# Reading a nanobody interface with a HigB toxin

The target is a type II toxin-antitoxin system HigB family toxin from the Cyanobacteriota/Melainabacteria group.

Target sequence: MEIINETELHSFAKKHSNARKALANWFDITSAAAWKSFAEVRETFRSADYVKQQVVFDIGGNNIRLISSIDCAAQRVYVLEVMTHADYDRWKA

Starting nanobody, numbered sequentially along the chain: DVQLVESGGGVVQPGGSLRLSCVASGYVPRLDIMGWYRQAPGKEREKVAHIGRLDVTDYADSAKGRFTISRDESKNTVYLQMNSLRPEDTAAYYCRAINLSRRLDYWGQGTLVTVSS

Predicted starting complex, target first:
């Protein structure tokens, strides 16, 4: 998959240095992946969720939420926001 | 196509330092992983260091504490600072660059490092 708006990862990692390795691991796995559907996303990331027509990844042992839009036809993952678990609970509400 | 060009190799005494550089040029895609490998005469090529997304680094045991990998993404350049050099560090050093999504894997031509008195 081609990852779009990588700057969100850099910004979050700058504020939360303990998130760097977990976000880099997500990036590497996602970059190497060729998902054709959300089912394949869930095979790769068992905790991934489909909310408000977006894919939400649970990263760093449930500490980080990465909100994305995935275009399987274009093989692109758009990073929309990266936030803490607490911020995500407010966003979801 | 991408061309990787190494520089900074040479002859140095034991305990000395060298800084290797590798510049990617041409039609350069996003480089997710950049790194350094080495091959001594009569030996297999071995990993020295990698630097990935968010500047996450990985070092071979032989390099830990002596070598530092870094990069400047705006210049498509990766560096290897080599300190406390020993004769066993004598090798050809190769730059590697990878685009994960396109399965692209690039190698440089190598730069020679000789550590001898």
């Amino acid at each position: 998959m081609e990852i779009i708006n990588e700057t969100e990862l850099h910004s979050f990692a700058k504020k939360h240095s303990n998130a760097r390795k977990a976000l880099a691991n997500w990036f590497d796995i996602t970059s190497a992946a060729a998902w054709k559907s959300f089912a394949e996303v869930r095979e790769t990331f068992r905790s991934a969720d489909y909310v408000k027509q977006q894919v939400v990844f649970d990263i760093g042992g449930n500490n980080i939420r990465l909100i994305s839009s995935i275009d399987c036809a274009a093989q692109r993952v758009y990073v929309l926001e990266v936030m803490t678990h607490a911020d995500y609970d407010r966003w979801k509400a | 196509d991408v061309q990787l060009v190494e520089s900074g190799g040479g002859v140095v005494q034991p305990g000395g330092s060298l800084r290797l550089s590798c510049v990617a040029s041409g039609y350069v895609p996003r480089l997710d992983i950049m790194g350094w490998y080495r091959q001594a005469p009569g030996k297999e090529r071995e990993k020295v260091a990698h630097i990935g997304r968010l500047d996450v680094t990985d070092y071979a045991d032989s390099a830990k504490g002596r070598f530092t990998i870094s990069r400047d993404e705006s210049k498509n350049t990766v560096y290897l600072q080599m300190n406390s050099l020993r004769p066993e560090d004598t090798a050809a050093y190769y730059c590697r660059a990878i685009n994960l999504s396109r399965r692209l894997d690039y190698w440089g031509q190598g730069t020679l490092v000789t550590v001898s008195s």

All structures here are computed, so every effect on binding is a prediction and not a measurement.

## Round 1: G52R

What happens when the binder's Gly52, in CDR2, becomes a long, positively charged arginine?

Result: The substitution is expected to enhance affinity greatly, and it becomes part of the running best. Glycine has no side chain and makes no lasting contact. Arg52 lies against target Ala24, hydrogen-bonds to Asn25 and forms a salt bridge with Asp28. These additions apparently outweigh two losses: binder Arg30's salt bridge to target Glu6, and binder Leu54's contact with target Ala24.

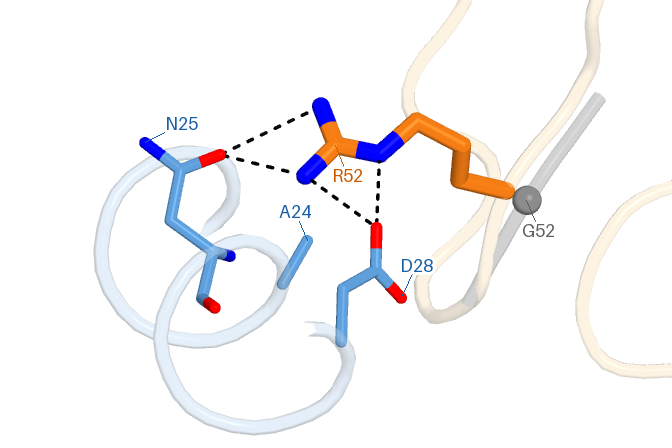
G52R beside target Ala24, Asn25 and Asp28, with the old side chain in gray, the new one in orange and target residues in blue. Here and below, any dashes link polar atoms that lie close in one sampled model; the description keeps to bonds found in a majority of the models.

## Round 2: L54K

Can lysine stand in for the binder's Leu54, also in CDR2?

Result: This variant is predicted to bind far more weakly, so leucine stays. Leu54 nestles among target Leu9, His10, Arg20 and Leu23, and its backbone hydrogen-bonds to Arg20. The lysine variant cannot be placed reliably on the target. A likely reason is the cost of putting a charge into a largely nonpolar site.

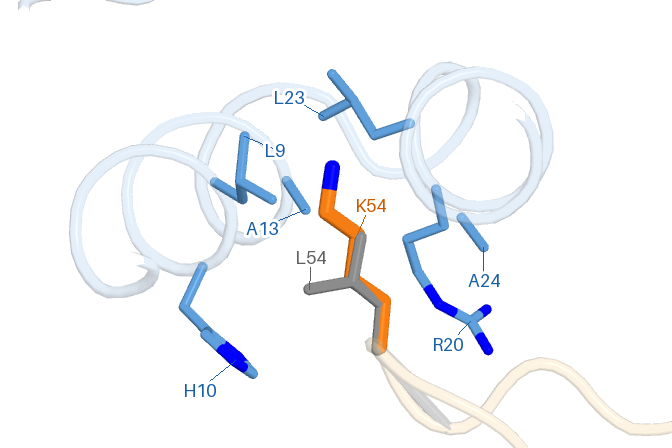
L54K, overlaid on the earlier design's pose, with target Leu9, His10, Arg20 and Leu23.

## Round 3: D55G

What if the binder's next CDR2 residue, Asp55, loses its side chain?

Result: A large drop in affinity is expected, and the running best is unchanged. Asp55 hydrogen-bonds to target Arg20 through its backbone, which glycine could also do, yet the variant has no dependable binding pose. Glycine may loosen the loop, or the negative charge near Arg20 may matter.

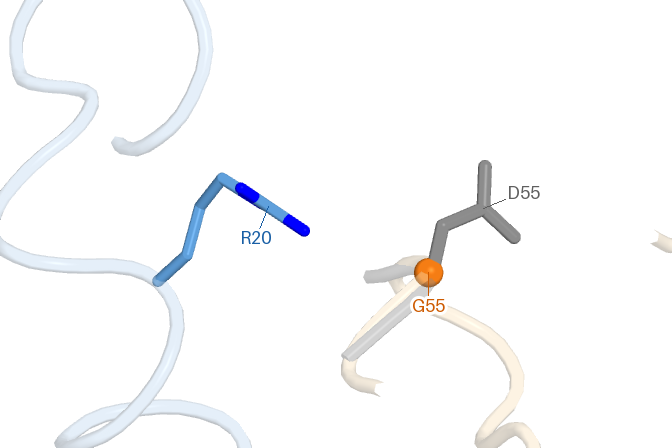
D55G, overlaid on the earlier design's pose, with target Arg20.

## Round 4: S101N

How does the binder respond to asparagine in place of Ser101 in CDR3?

Result: Predicted affinity is essentially unchanged, and serine is kept. Ser101 only grazes target Met1, Glu2 and Ser31, while Asn101 hydrogen-bonds to the backbone of Met1. A bond to a potentially mobile chain end may be worth little more than the bonds to water it replaces.

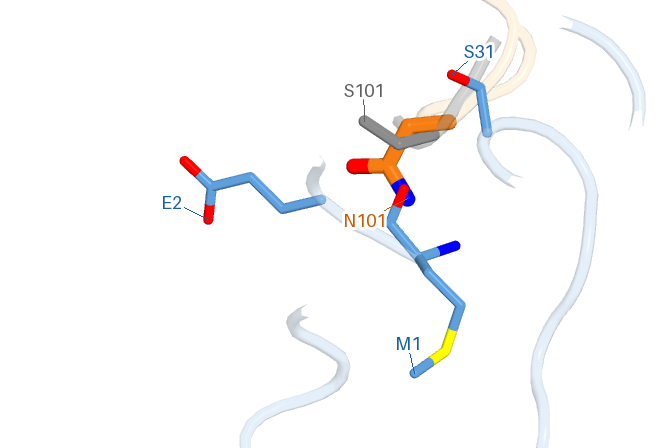
S101N with target Met1, Glu2 and Ser31.

## Round 5: R52E

What does reversing the charge at binder position 52 do?

Result: Glutamate is expected to reduce affinity sharply, so Arg52 remains. Arginine engages target Ala24, Asn25 and Asp28, whereas the glutamate variant settles into no trustworthy pose. It cannot form the salt bridge and would probably repel Asp28.

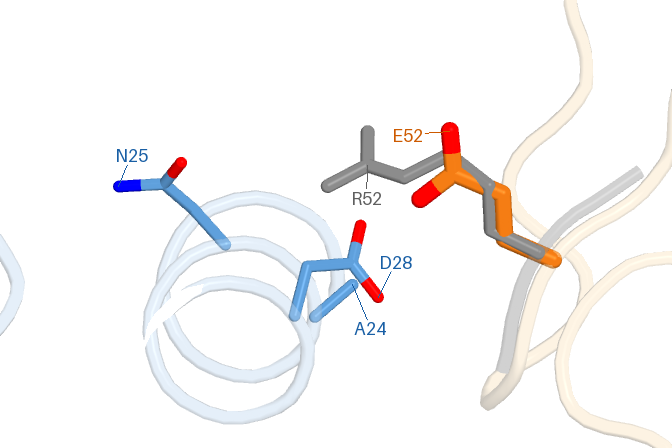
R52E with target Ala24, Asn25 and Asp28.

## Round 6: L54E

How does a negative charge fare at binder position 54?

Result: The design is predicted to bind much more weakly and is set aside. Leucine's fit against target Leu9, His10, Arg20 and Leu23 gives way to an uncertain pose. Glutamate might in principle pair with Arg20, but with both charges now disfavored, this site seems to need a nonpolar side chain.

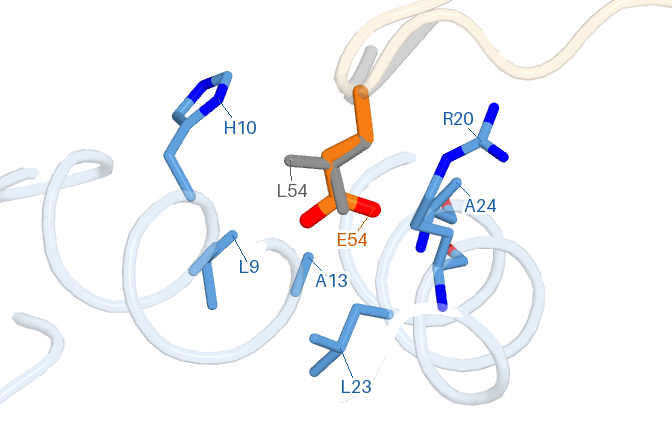
L54E, overlaid on the earlier design's pose, with target Leu9, His10, Arg20 and Leu23.

## Round 7: D55H

Can histidine take over from the binder's Asp55?

Result: The substitution is expected to reduce affinity, and aspartate stays. His55 preserves the backbone hydrogen bond to target Arg20, but binder Arg52 loses contact with target Ala24. Taken with the glycine result, this suggests that aspartate's side chain contributes something, perhaps loop shape or charge attraction, although the contacts do not say which.

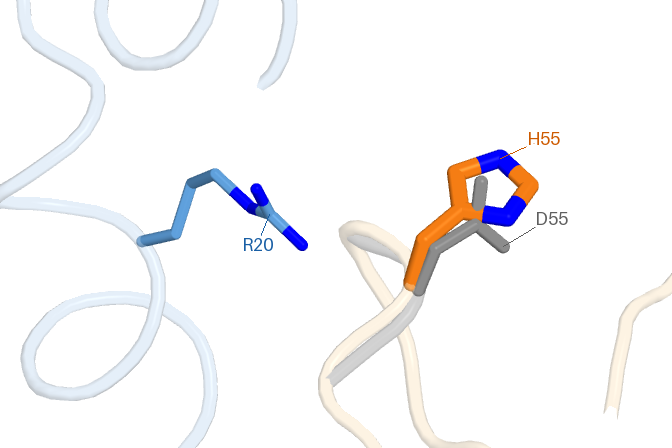
D55H with target Arg20.

## Round 8: R103K

Does it matter whether the binder carries arginine or lysine at position 103 in CDR3?

Result: The two are predicted to bind about equally well, and the running best keeps arginine. Each only brushes target Ala32. Preserving the charge at such a light contact plausibly changes little.

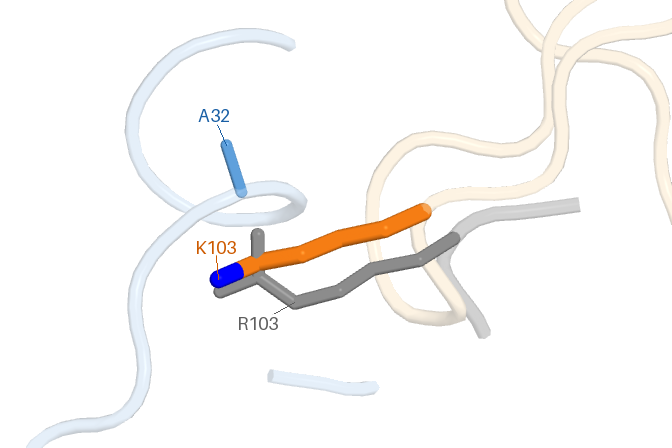
R103K with target Ala32.

## Round 9: R53D

What follows when the binder's Arg53, in CDR2, becomes aspartate?

Result: Binding is predicted to be far weaker, so the substitution is dropped. Arg53 forms a salt bridge with target Glu6 and rests against Phe27, while the aspartate variant has no reliable pose. A short, acidic side chain would probably repel Glu6 and offer little surface to the aromatic ring.

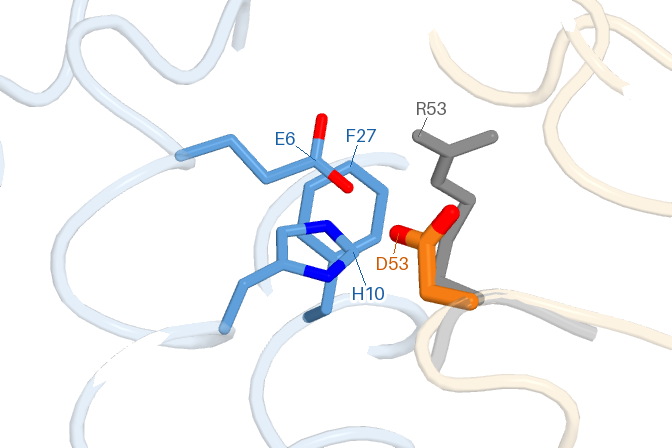
R53D, overlaid on the earlier design's pose, with target Glu6, His10 and Phe27.

## Round 10: R53F

And if the binder's Arg53 becomes an uncharged, aromatic phenylalanine?

Result: This design is predicted to bind more tightly and becomes the running best, carrying both G52R and R53F. Phe53 gives up the salt bridge but fits against target Glu6, Leu9, His10, Ala24 and Phe27, while binder Arg30 regains its own salt bridge to Glu6.

There are costs: binder Arg52 loses contact with target Ala24, and binder Leu54 with target Leu9. Phe53 now covers both, however. The ring probably suits this largely nonpolar patch better than arginine does, with Arg30 supplying the charge pairing.

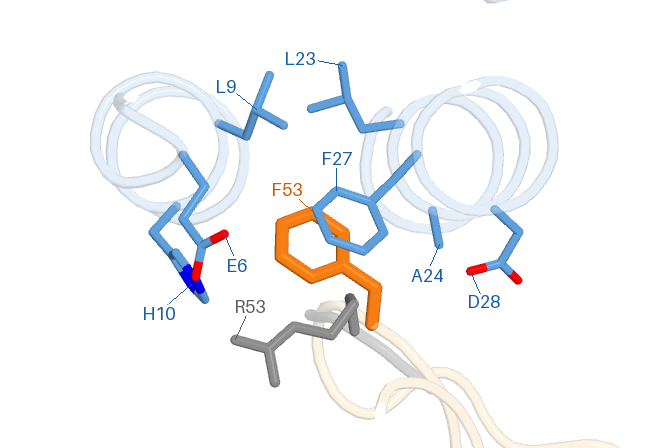
R53F with target Glu6, Leu9, His10, Ala24 and Phe27.

## Round 11: R52A

With Phe53 in place, what does trimming the binder's Arg52 to alanine do?

Result: Alanine is expected to reduce affinity and is not adopted. The hydrogen bond to target Asn25 and the salt bridge to Asp28 disappear, leaving only a faint contact with Asp28. A methyl group has neither the reach nor the charge to replace them.

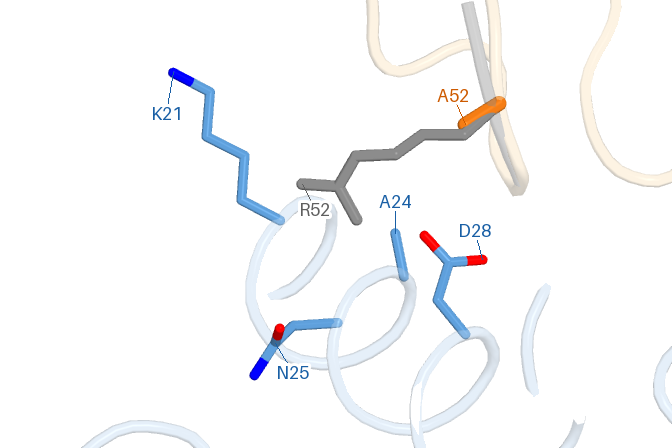
R52A with target Ala24, Asn25 and Asp28.

## Round 12: I33L

What about exchanging the binder's Ile33, in CDR1, for its isomer leucine?

Result: No appreciable change in affinity is expected, so isoleucine stays. Ile33 just skims target Asp28, and Leu33 makes no persistent contact. Elsewhere, binder Asp32 gains contact with target Phe27 while binder Leu100 loses contact with target Ala32. These shifts may roughly cancel.

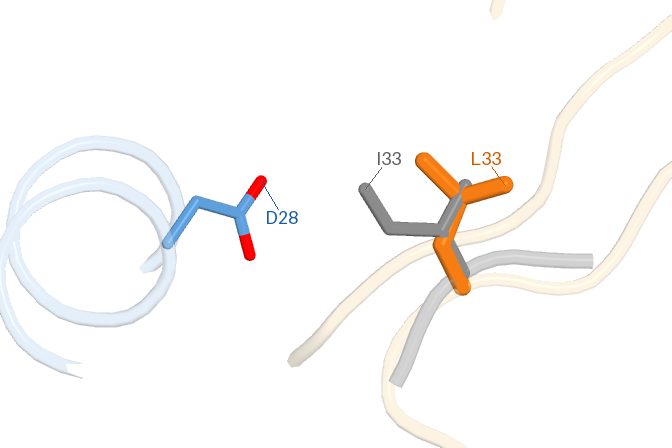
I33L with target Asp28.

## Round 13: L54F

How does phenylalanine do in place of the binder's Leu54?

Result: The variant is predicted to bind far more weakly, and Leu54 is retained. In the running best, leucine sits against target His10, Ala13, Arg20 and Leu23. Phe54 touches all of these plus Leu9, but the backbone hydrogen bond to Arg20 is gone, as is binder Val56's contact with that residue. The larger ring may push the loop out of position, so touching more residues need not mean fitting better.

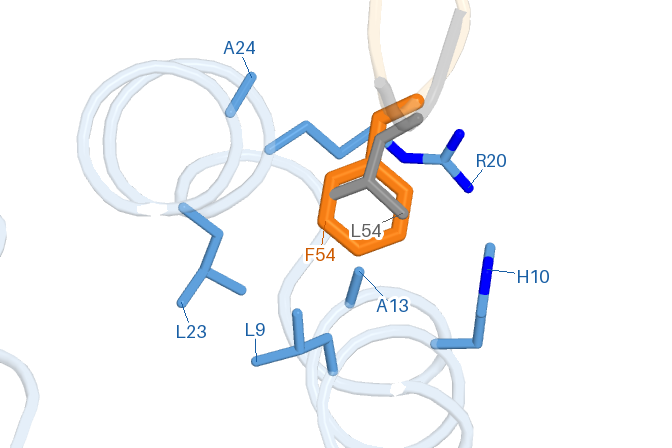
L54F with target Leu9, His10, Ala13, Arg20 and Leu23.

## Round 14: R52L

Can a nonpolar leucine do the work of the binder's Arg52?

Result: A steep reduction in affinity is expected, leaving the running best as it is. Leu52 makes only glancing contact with target Asp28 and forms neither of arginine's polar interactions, though binder Asp32 gains contact with target Phe27. Leucine fares worse than alanine, perhaps because its bulk screens polar groups from water without offering them a partner.

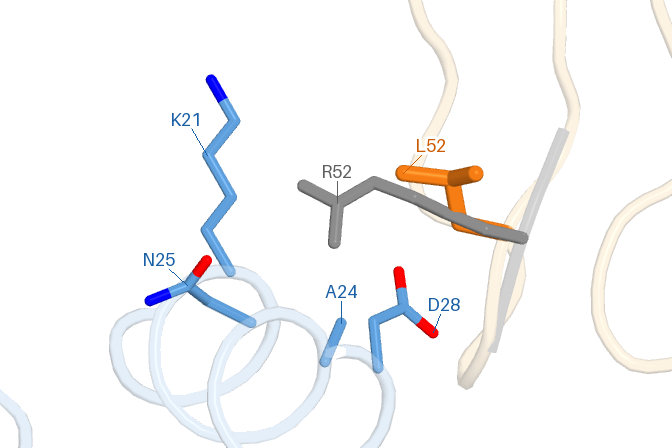
R52L with target Ala24, Asn25 and Asp28.

## Round 15: F53W

What happens when the binder's Phe53 grows into tryptophan?

Result: Tryptophan is expected to reduce affinity substantially, so phenylalanine stays. Trp53 keeps the contacts with target Leu9, His10, Ala24 and Phe27, but trades Glu6 for Leu23. Meanwhile, binder Leu54 loses its hold on target Ala13 and Leu23. The double ring seems to intrude on its neighbor's space.

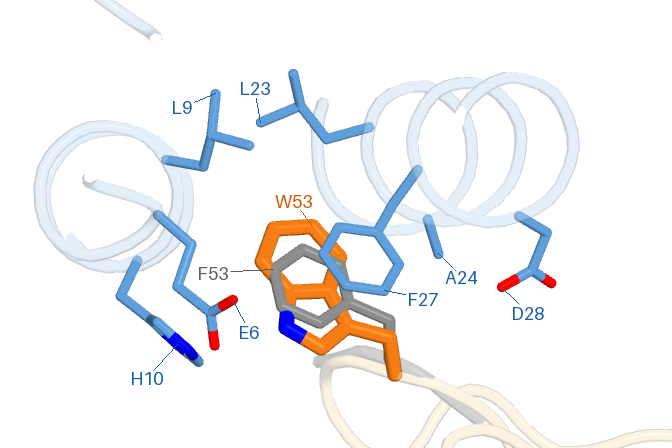
F53W with target Glu6, Leu9, His10, Leu23, Ala24 and Phe27.

## Round 16: L54I

Is isoleucine interchangeable with leucine at binder position 54?

Result: The isoleucine design is predicted to bind more weakly and is not carried forward. Ile54 keeps the contacts with target His10 and Arg20, including the backbone hydrogen bond, but no longer reaches Ala13 or Leu23. Binder Val56 also loses contact with target Lys21. Since the two side chains are the same size, the branching pattern probably makes the difference.

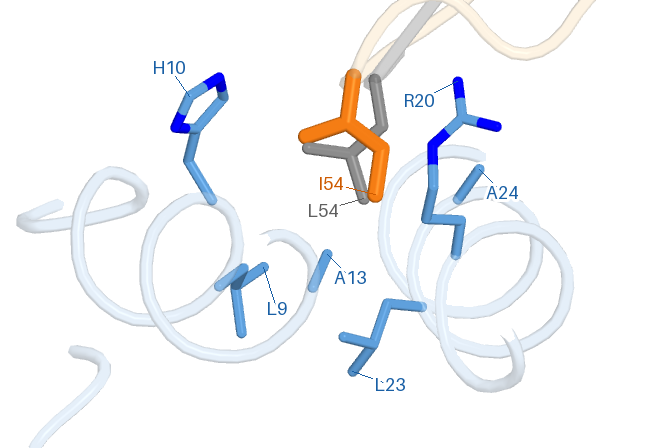
L54I with target His10, Ala13, Arg20 and Leu23.

## Round 17: L100F

What does phenylalanine do in place of the binder's Leu100 in CDR3?

Result: Much weaker binding is predicted, and leucine is kept. Both side chains lie against target Asp28, Ser31 and Ala32, so the contacts do not explain the difference. The rigid ring may simply fit less comfortably.

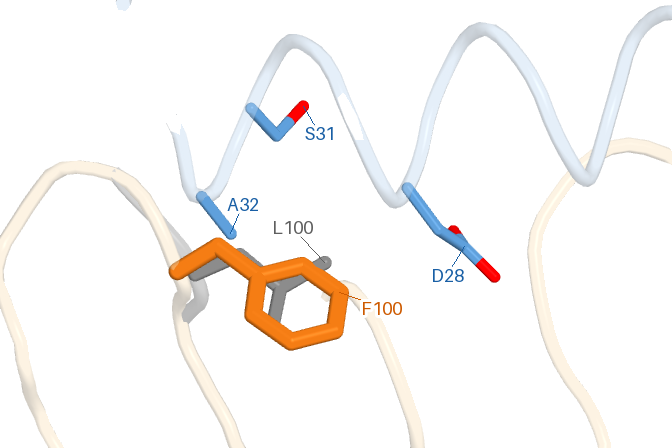
L100F with target Asp28, Ser31 and Ala32.

## Round 18: R52G

What if binder position 52 returns to glycine while Phe53 stays?

Result: The reversion is expected to reduce affinity, so Arg52 is retained. Glycine loses the hydrogen bond to target Asn25 and the salt bridge to Asp28, with no stable contact in their place. Arginine thus appears to contribute whether its neighbor is Arg53 or Phe53.

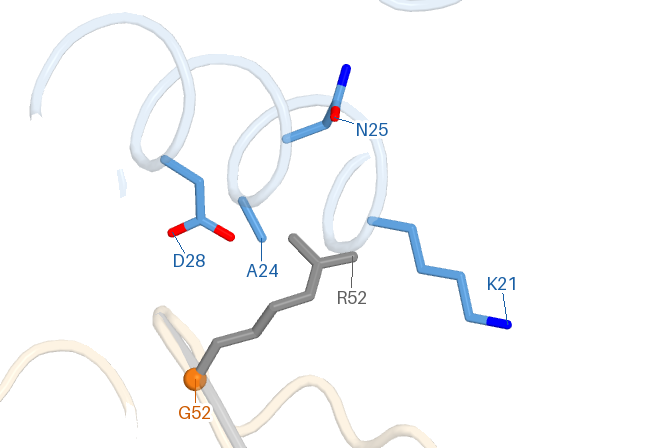
R52G with target Ala24, Asn25 and Asp28.

## The best design overall

The best design combines G52R and R53F. It is predicted to bind far more tightly than the starting nanobody, and its interface is modeled with confidence.

Final sequence: DVQLVESGGGVVQPGGSLRLSCVASGYVPRLDIMGWYRQAPGKEREKVAHIRFLDVTDYADSAKGRFTISRDESKNTVYLQMNSLRPEDTAAYYCRAINLSRRLDYWGQGTLVTVSS

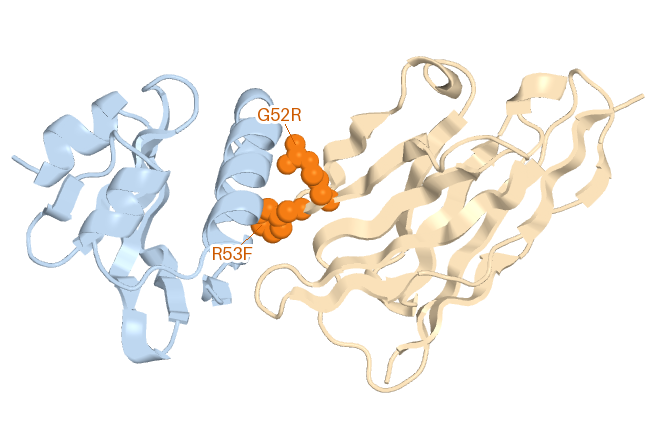
The whole final complex, with the target in pale blue, the binder in pale orange and the side chains that differ from the start as orange spheres.

## What this target wants from a binder

The predictions favor an interface centered on CDR2, with three neighboring binder positions doing different jobs. Position 52 calls for a long, positive side chain, with arginine reaching target Asn25 and Asp28. Position 53 favors phenylalanine over the patch around target Leu9, His10, Ala24 and Phe27. Position 54 favors leucine, which fits among target His10, Ala13, Arg20 and Leu23 while preserving the backbone hydrogen bond to Arg20.

Around this core, the predictions favor keeping the binder's Asp55, and its Leu100 against target Asp28, Ser31 and Ala32. Binder Arg30 pairs with target Glu6, and binder Val56 covers target Arg20, Lys21 and Ala24, though neither is varied here. In the final model, binder Ser101 and Arg103 hydrogen-bond to the backbones of target Ser31 and Ala32, respectively. Conservative substitutions at binder positions 33, 101 and 103 make little predicted difference.

The predictions argue against acidic residues at binder positions 52 and 53, either charge at 54, small or nonpolar residues at 52, and glycine or histidine at 55. They also disfavor extra bulk at 53, 54 and 100, and even altered branching at 54. This target appears to reward complementary charge at its acidic residues and a close match of shape on its nonpolar surface.